# Designing an antibody against a halobacterial MarR regulator

A lone methionine sits among the many glutamates and aspartates of a largely helical site on our target, a MarR family transcriptional regulator from Halobacteria. The binder is an antibody Fv. All structures and binding effects described here are computed, not measured.

Target sequence: MPNSRRPIAPAEKNVLDHLEAYLEEPGDTDPLTREMAITYLAEQEIRPADARDIIEQLLLKGYLYEVGDEIRIPPRS

Starting antibody: VH: EVQLVQSGAEVKKPGASVKVSCKASGYSDTDNIFHWVRQAPGQGLEWIGGILPVEGIAVYRRKFQGRVTMTADTSTSTVYMELSSLRSEDTAVYYCARRKKGHNSFVWGQGTLVTVSS VL: DVQVTQSPSSLSASVGDRVTITCRSSQSIKSKYGRNLLSWYLHKPGKAPQLLIYEGSKQASGVPDRFSGSGSGTDFTLTISSLQPEDFATYYCMQNYRGRFTFGQGTKVEIK

This is the structural model for those sequences.
Amino acid sequence: MPNSRRPIAPAEKNVLDHLEAYLEEPGDTDPLTREMAITYLAEQEIRPADARDIIEQLLLKGYLYEVGDEIRIPPRS
Amino acid sequence: EVQLVQSGAEVKKPGASVKVSCKASGYSDTDNIFHWVRQAPGQGLEWIGGILPVEGIAVYRRKFQGRVTMTADTSTSTVYMELSSLRSEDTAVYYCARRKKGHNSFVWGQGTLVTVSS
Amino acid sequence: DVQVTQSPSSLSASVGDRVTITCRSSQSIKSKYGRNLLSWYLHKPGKAPQLLIYEGSKQASGVPDRFSGSGSGTDFTLTISSLQPEDFATYYCMQNYRGRFTFGQGTKVEIK
Repeated sequence: MPNSRRPIAPAEKNVLDHLEAYLEEPGDTDPLTREMAITYLAEQEIRPADARDIIEQLLLKGYLYEVGDEIRIPPRS
Repeated sequence: EVQLVQSGAEVKKPGASVKVSCKASGYSDTDNIFHWVRQAPGQGLEWIGGILPVEGIAVYRRKFQGRVTMTADTSTSTVYMELSSLRSEDTAVYYCARRKKGHNSFVWGQGTLVTVSS
Repeated sequence: DVQVTQSPSSLSASVGDRVTITCRSSQSIKSKYGRNLLSWYLHKPGKAPQLLIYEGSKQASGVPDRFSGSGSGTDFTLTISSLQPEDFATYYCMQNYRGRFTFGQGTKVEIK
């Protein structure tokens, strides 16, 4: 991603790190929807309301993107 | 400390539906996922899915998709699992479980026996 | 999904014996933060599963010291150092990597 992306807070980085860990194994997992991400993050003790807001911020800032209802992480550079 | 109390045993015929309840007591916490797991006679434990009551979001294991519905009533701290189109293979003890806050461990309900027989 | 395989599927033992049960996952279940997302449960018919070990090696509250867990990543072991009469049960490993649960097929420990 270009270095012009808006910086993210520590809590947003924590969520991004969890979602990166979830997505490390393509092909053998269900697609990651916002709903699945919220339930996965709840298991990581991230409050659902906070997870929803943080996912939205990561999408707005370009750290995540959606294809249909599936969340993905852009390739670096 | 949360405790999970499930509804009583059920006997059903093939093709019917069953709805099992799981009431959380001790304190009200709707931010955690309640999982449903079953064990058929002579079989291992099998995860069915889970529900996040505060959001009303449920995630189901693919093999149960289309036959299972999970709902929550946050006012009574109760979650429900409904399984439809019952077969004899659905005879099992059904458990609800919820993660303990700050732990990678779970609180389990006492289990609900569902028997499907003609 | 990550699959976990237990060995053996059953065993016979006497009171006082040392018992080991293994669990192997199809891929590493070590979280990004270094936690092994594997638990061991004891299960008796008509009762809820009882947690023995969590995060691969940590004893649950109230569990006797004879139960220990070891291993990391893909290979995990439950050890009962001196089997007691109340330990005859079925034992399960369970992984919850990526928020999805998978149980081993179970190991039935029977009295010899």

Antibody residues are marked HC (heavy chain) or LC (light chain) and numbered sequentially along each chain; unmarked residues belong to the target. Each mutant is compared with the parent sequence, the best design so far.

## LC R98L

Q: The starting antibody has no reliably modelled pose, so the contacts of LC R98 in CDR-L3 are unknown. What does leucine do here?

A: It is predicted to be neutral and is not kept. The pose remains uncertain, leaving no contacts to interpret.

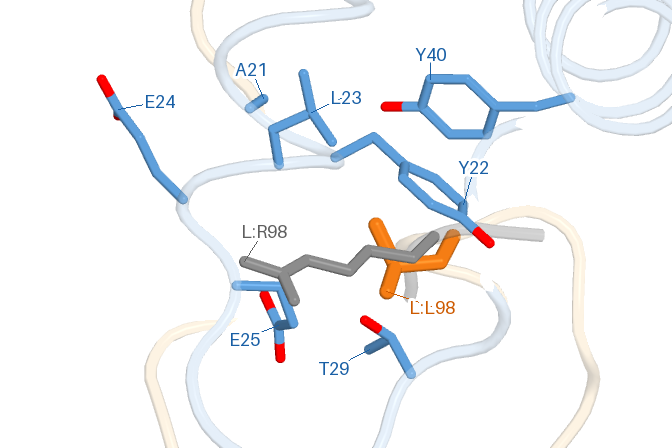
LC R98L near target Y22, E25 and Y40, with the old side chain gray, the new one orange and target residues blue. In every panel, a dashed line is a polar contact in that particular model; the text counts only contacts that most of the models share.

## HC I57F

Q: HC I57 in CDR-H2 likewise has no known partners. Does phenylalanine change anything?

A: Predicted binding is far stronger, and the mutation is kept. A defined pose appears, with HC F57 against E35 and I38. The broad ring may provide an anchor on this helix.

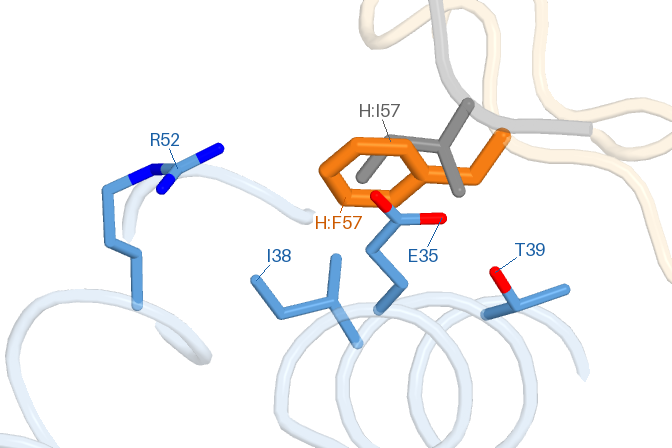
HC I57F beside target E35 and I38.

## HC E55I

Q: HC E55 in CDR-H2 rests on P48 and forms a salt bridge with R52. How does isoleucine compare?

A: It is expected to help and joins the parent sequence. HC I55 lies against E35 and I38, HC F57 leaves I38 for M36 and T39, and HC L52 also reaches T39. Shedding a negative charge near an acidic surface may outweigh the lost bridge.

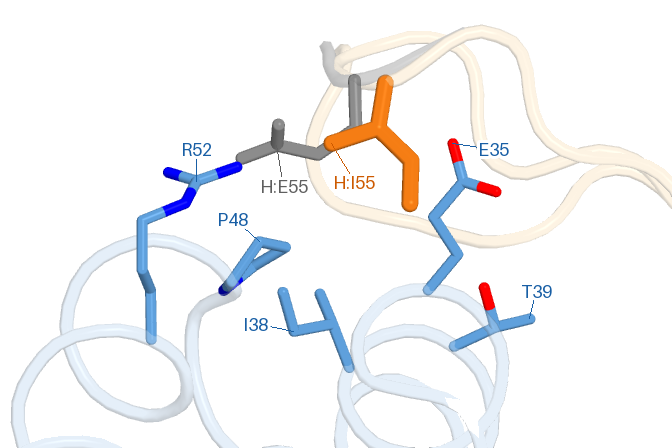
HC E55I among target E35, I38, P48 and R52.

## HC D31L, LC R98M, LC F101N

Q: HC D31 in CDR-H1 touches P48. In CDR-L3, LC R98 contacts Y22, E25 and T29, hydrogen bonding to the backbone of the first two, while LC F101 grazes E43. What if all three change?

A: The calculation strongly disfavors this mutant, and it is dropped. The pose becomes uncertain again. Losing the arginine's hydrogen bonds is one plausible cause, though no mutation is isolated.

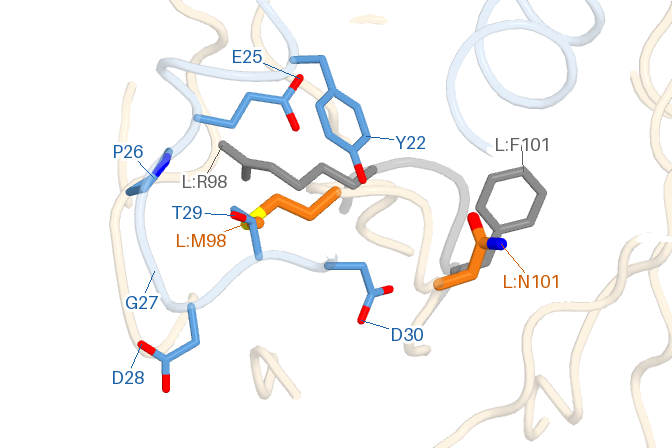
LC R98M and LC F101N, overlaid on the earlier pose, near target Y22, E25 and T29.

## HC R99K

Q: HC R99 in CDR-H3 forms a salt bridge with E45. How does lysine fare?

A: Predicted binding is about the same, so arginine stays. The lysine hydrogen bonds to the E43 backbone and LC K32 pairs with E20, perhaps an even exchange.

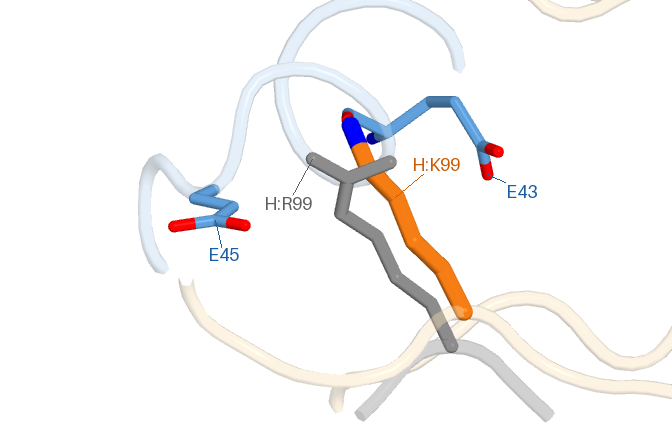
HC R99K beside target E43 and E45.

## HC H103E, LC R35M, LC L37Y

Q: HC H103 in CDR-H3 brushes E45. In CDR-L1, LC R35 has no lasting partner and LC L37 touches E25. What does replacing them do?

A: The set is predicted to be neutral and is not kept. LC Y37 hydrogen bonds to Y40, but placing HC E103 near the like-charged E45 may offset that gain.

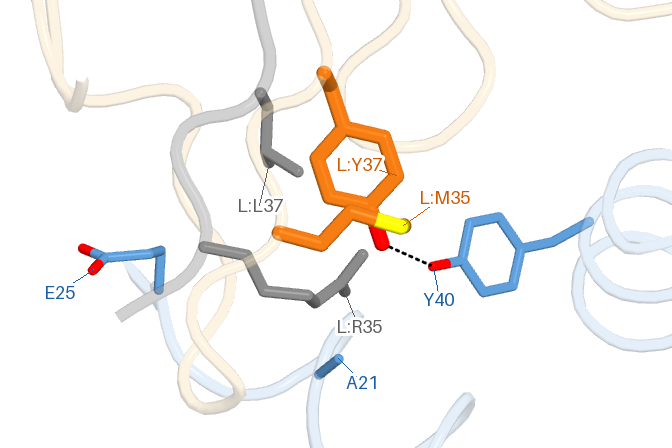
LC L37Y and LC R35M with target A21, E25 and Y40.

## HC I33V, HC I55N, LC I29N

Q: HC I33 in CDR-H1 contacts T39, A42 and E43, HC I55 contacts E35 and I38, and LC I29 in CDR-L1 has no stable partner. Do these isoleucines matter?

A: Predicted binding hardly changes, and the parent sequence stands. Both new HC residues only skim their neighbors. Tolerance of asparagine suggests that HC position 55 benefits more from losing its charge than from tight packing.

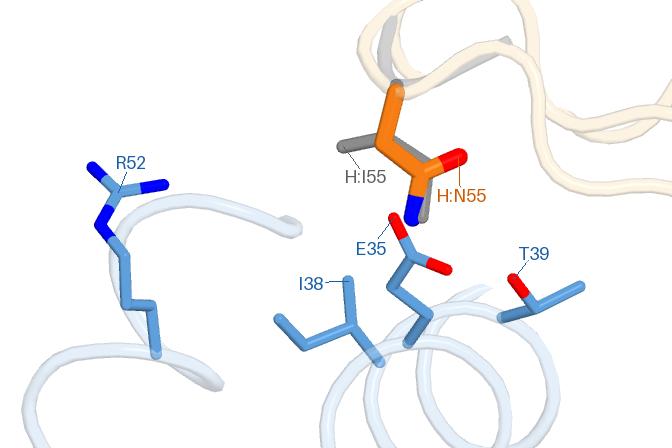
HC I55N near target E35, I38 and T39.

## HC V54A, HC F106Y, LC K32I

Q: HC V54 in CDR-H2 rests on P48, HC F106 in CDR-H3 grazes E43, and LC K32 in CDR-L1 touches E24. What follows from these substitutions?

A: They are predicted to be beneficial, and all are carried forward. HC A54 keeps P48, HC Y106 hydrogen bonds to E43, and LC I32 settles against D17 and H18. Elsewhere, HC D31 pairs with R47 and LC Y33 bonds to H18. The added hydroxyl suits a carboxylate, but any of the three mutations could contribute.

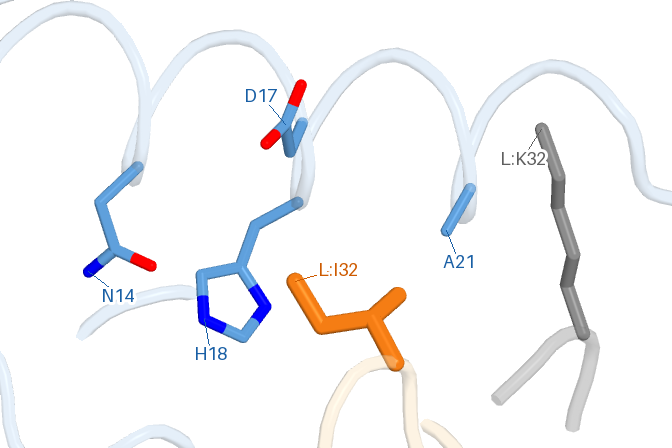
LC K32I near target D17 and H18, with the old binder overlaid on the new pose.

## HC I33V, HC R99K, LC N96T, LC Y97L

Q: HC I33 still contacts T39, A42 and E43, and HC R99 now bridges E43 and E45. In CDR-L3, LC N96 and LC Y97 brush E43 and E25, respectively. How does this combination fare?

A: The calculation favors it, and all four mutations are kept. HC K99 lies against E43 and pairs with E45, HC V33 makes only light contact, and both LC positions disengage. Smaller side chains may let HC Y106 pack against E43, as it now does, but the contacts offer no clear explanation.

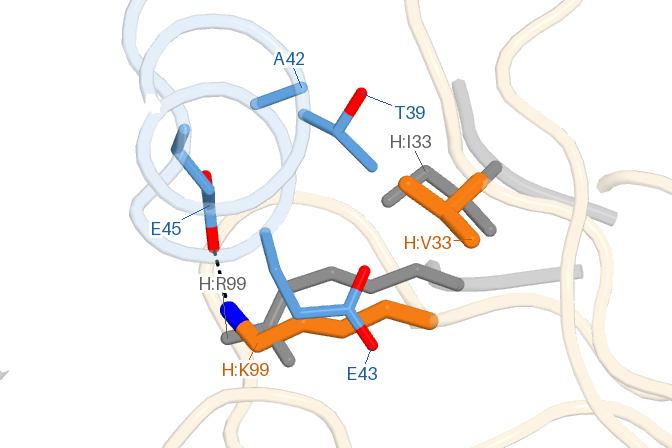
HC I33V and HC R99K with target T39, A42, E43 and E45.

## HC I55W, HC F57R, LC R98M

Q: HC I55 covers E35 and I38, HC F57 covers E35 and M36, and LC R98 spans Y22, E25, T29 and Y40. What do tryptophan, arginine and methionine bring?

A: Predicted binding is far weaker, so none is kept. HC W55 turns toward P48, A49 and R52, HC R57 pairs with E35 but leaves M36, and LC M98 loses T29 and Y40. A new salt bridge apparently cannot repay the disturbed packing.

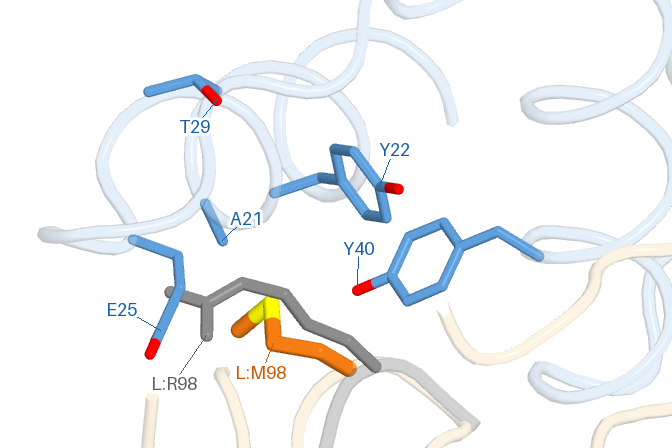
LC R98M among target Y22, E25, T29 and Y40.

## HC L52T, HC F57L, HC K100R, LC R98L

Q: HC L52 in CDR-H2 nestles among I38, T39, A42 and P48, and HC K100 in CDR-H3 skims E45. What if they change along with HC F57 and LC R98, whose partners are as above?

A: This is expected to hurt greatly and is discarded. HC T52 retains only P48, HC L57 only E35, and LC L98 only Y22 and E25. Shrinking three side chains probably leaves the interface underfilled.

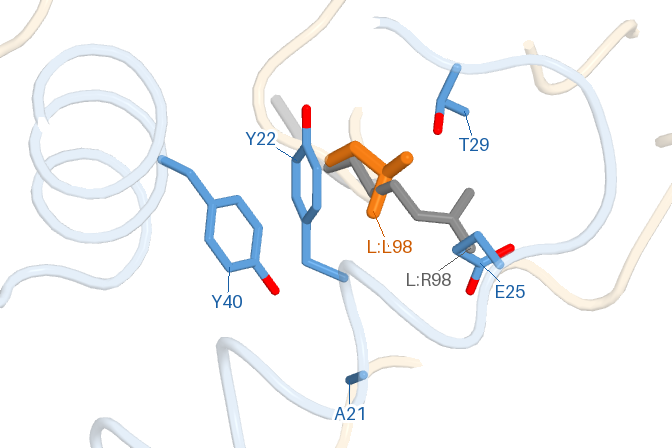
LC R98L among target Y22, E25, T29 and Y40.

## LC Y33H, LC R100Y, LC F101P

Q: LC Y33 in CDR-L1 hydrogen bonds to N14 and H18. In CDR-L3, LC R100 pairs with D30 and LC F101 has no regular partner. What is the effect of replacing them?

A: The mutant is predicted to be strongly deleterious and is dropped. Those hydrogen bonds and that salt bridge vanish, and CDR-H2 packing loosens. The lost charge or a proline-distorted loop may shift the whole antibody.

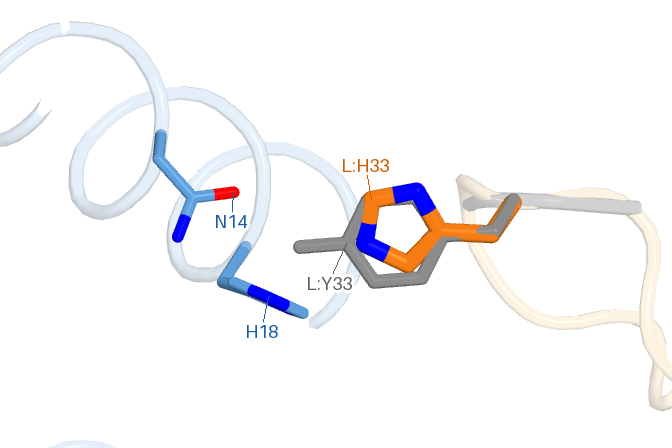
LC Y33H beside target N14 and H18.

## HC D31T, HC K99L, LC Y33F, LC G99R

Q: HC D31 pairs with R47, HC K99 pairs with E45, LC Y33 bonds to N14 and H18, and LC G99 in CDR-L3 grazes E43. How do the replacements compare?

A: Predicted binding is weaker, and the parent sequence stays. The first three positions still touch the target but lose their polar bonds, while LC R99 reaches Y40 and E43. Packing alone seems an incomplete substitute.

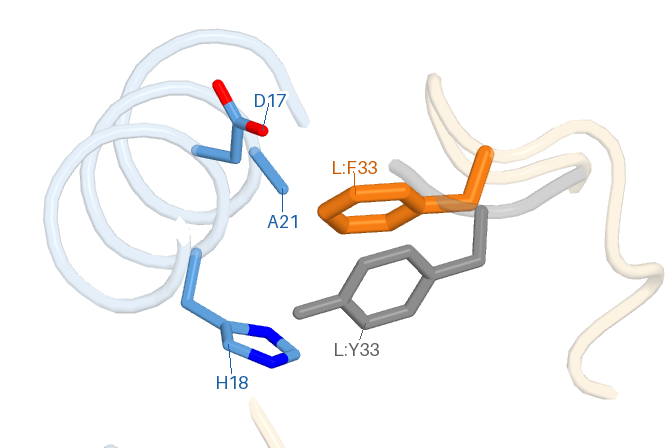
LC Y33F near target D17, H18 and A21, with the old binder overlaid on the new pose.

## HC V59P

Q: HC V59 in CDR-H2 touches M36. What does proline do?

A: It is predicted to be neutral and is not adopted. HC P59 contacts both M36 and T39, perhaps balancing the loss of a salt bridge between framework HC R62 and D28.

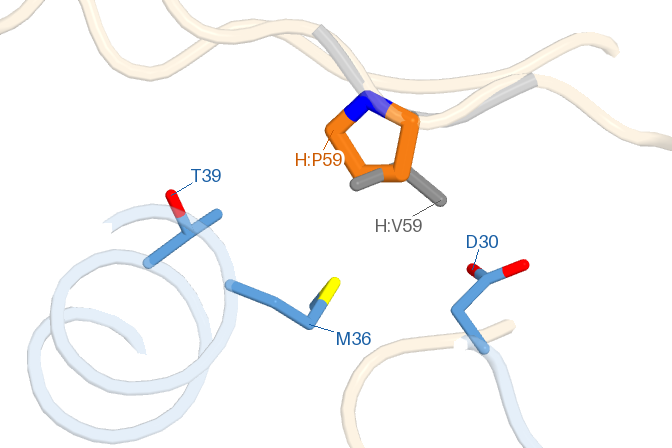
HC V59P near target D30, M36 and T39.

## HC K99R, HC K101T, LC I29L, LC K30I

Q: In CDR-H3, HC K99 engages E43 and E45, and HC K101 brushes E45. Neither CDR-L1 residue holds the target. Does this set shift the prediction?

A: Predicted binding is similar, so nothing is kept. HC R99 preserves the E45 bridge and the other positions remain peripheral, which likely explains the result.

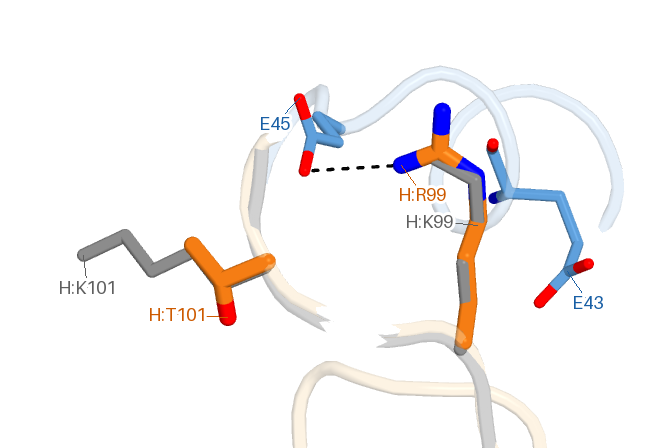
HC K99R and HC K101T beside target E43 and E45.

## HC F57L

Q: HC F57 lies on E35 and M36. What happens with leucine as the only change?

A: It is expected to hurt, and phenylalanine stays. Leucine touches the same residues, although LC R100 loses its bridge to D30. The local contacts do not explain this; the larger ring may steady the overall pose.

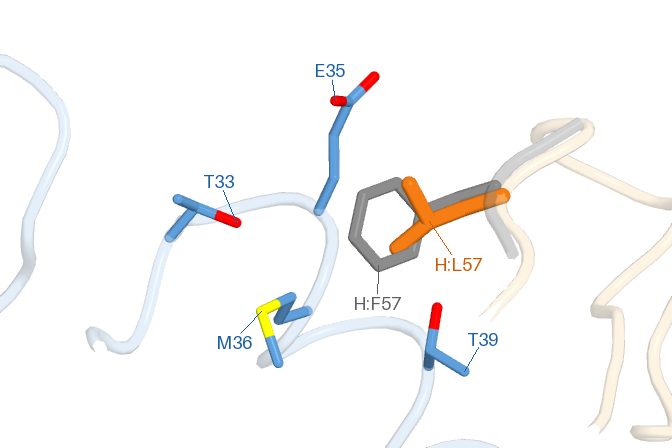
HC F57L beside target E35 and M36.

## HC K99R, HC K101T, LC Y33H, LC K58N

Q: The two HC lysines near E45 change again, now with LC Y33, which bonds to N14 and H18, and LC K58, an unengaged CDR-L2 residue. What results?

A: The mutant is predicted to be neutral and is not kept. HC R99 holds E45, and LC H33 still bonds to N14. Histidine therefore looks tolerable here, pointing toward the CDR-L3 mutations as the problem in the earlier LC Y33H mutant.

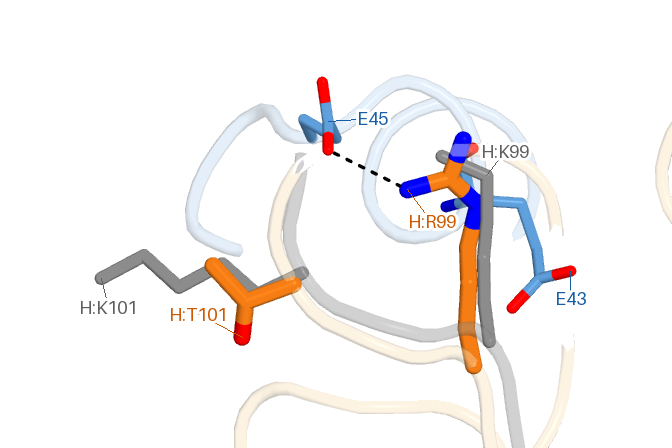
HC K99R and HC K101T with target E43 and E45.

## What this target wants from a binder

Best design: VH: EVQLVQSGAEVKKPGASVKVSCKASGYSDTDNVFHWVRQAPGQGLEWIGGILPAIGFAVYRRKFQGRVTMTADTSTSTVYMELSSLRSEDTAVYYCARKKKGHNSYVWGQGTLVTVSS VL: DVQVTQSPSSLSASVGDRVTITCRSSQSIKSIYGRNLLSWYLHKPGKAPQLLIYEGSKQASGVPDRFSGSGSGTDFTLTISSLQPEDFATYYCMQTLRGRFTFGQGTKVEIK

It carries HC I33V, V54A, E55I, I57F, R99K and F106Y, plus LC K32I, N96T and Y97L. Its interface is confidently modelled, and predicted binding is far stronger than at the start.

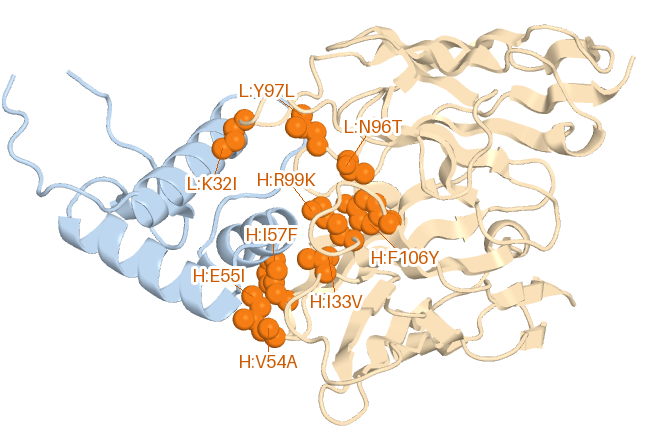
The final complex, with the target pale blue, the binder pale orange and side chains that differ from the start as orange spheres.

The predictions favor a hydrophobic CDR-H2 against the helix bearing E35, M36 and I38. Single mutations support phenylalanine at HC 57 and an uncharged residue at HC 55, with HC L52 packing alongside.

Around that patch, mostly on evidence from combined mutations, they favor complementary polar groups: lysine or arginine at HC 99 for E45, HC Y106 for E43, HC D31 for R47, LC R100 for D30, and a hydrogen-bonding ring at LC 33 for N14. LC R98 supplies a long side chain across Y22, E25, T29 and Y40, and once a pose exists, every mutant replacing it is strongly disfavored.

The calculations argue against glutamate at HC 55, shrinking the main packing residues, and exchanging several polar bonds for nonpolar contact.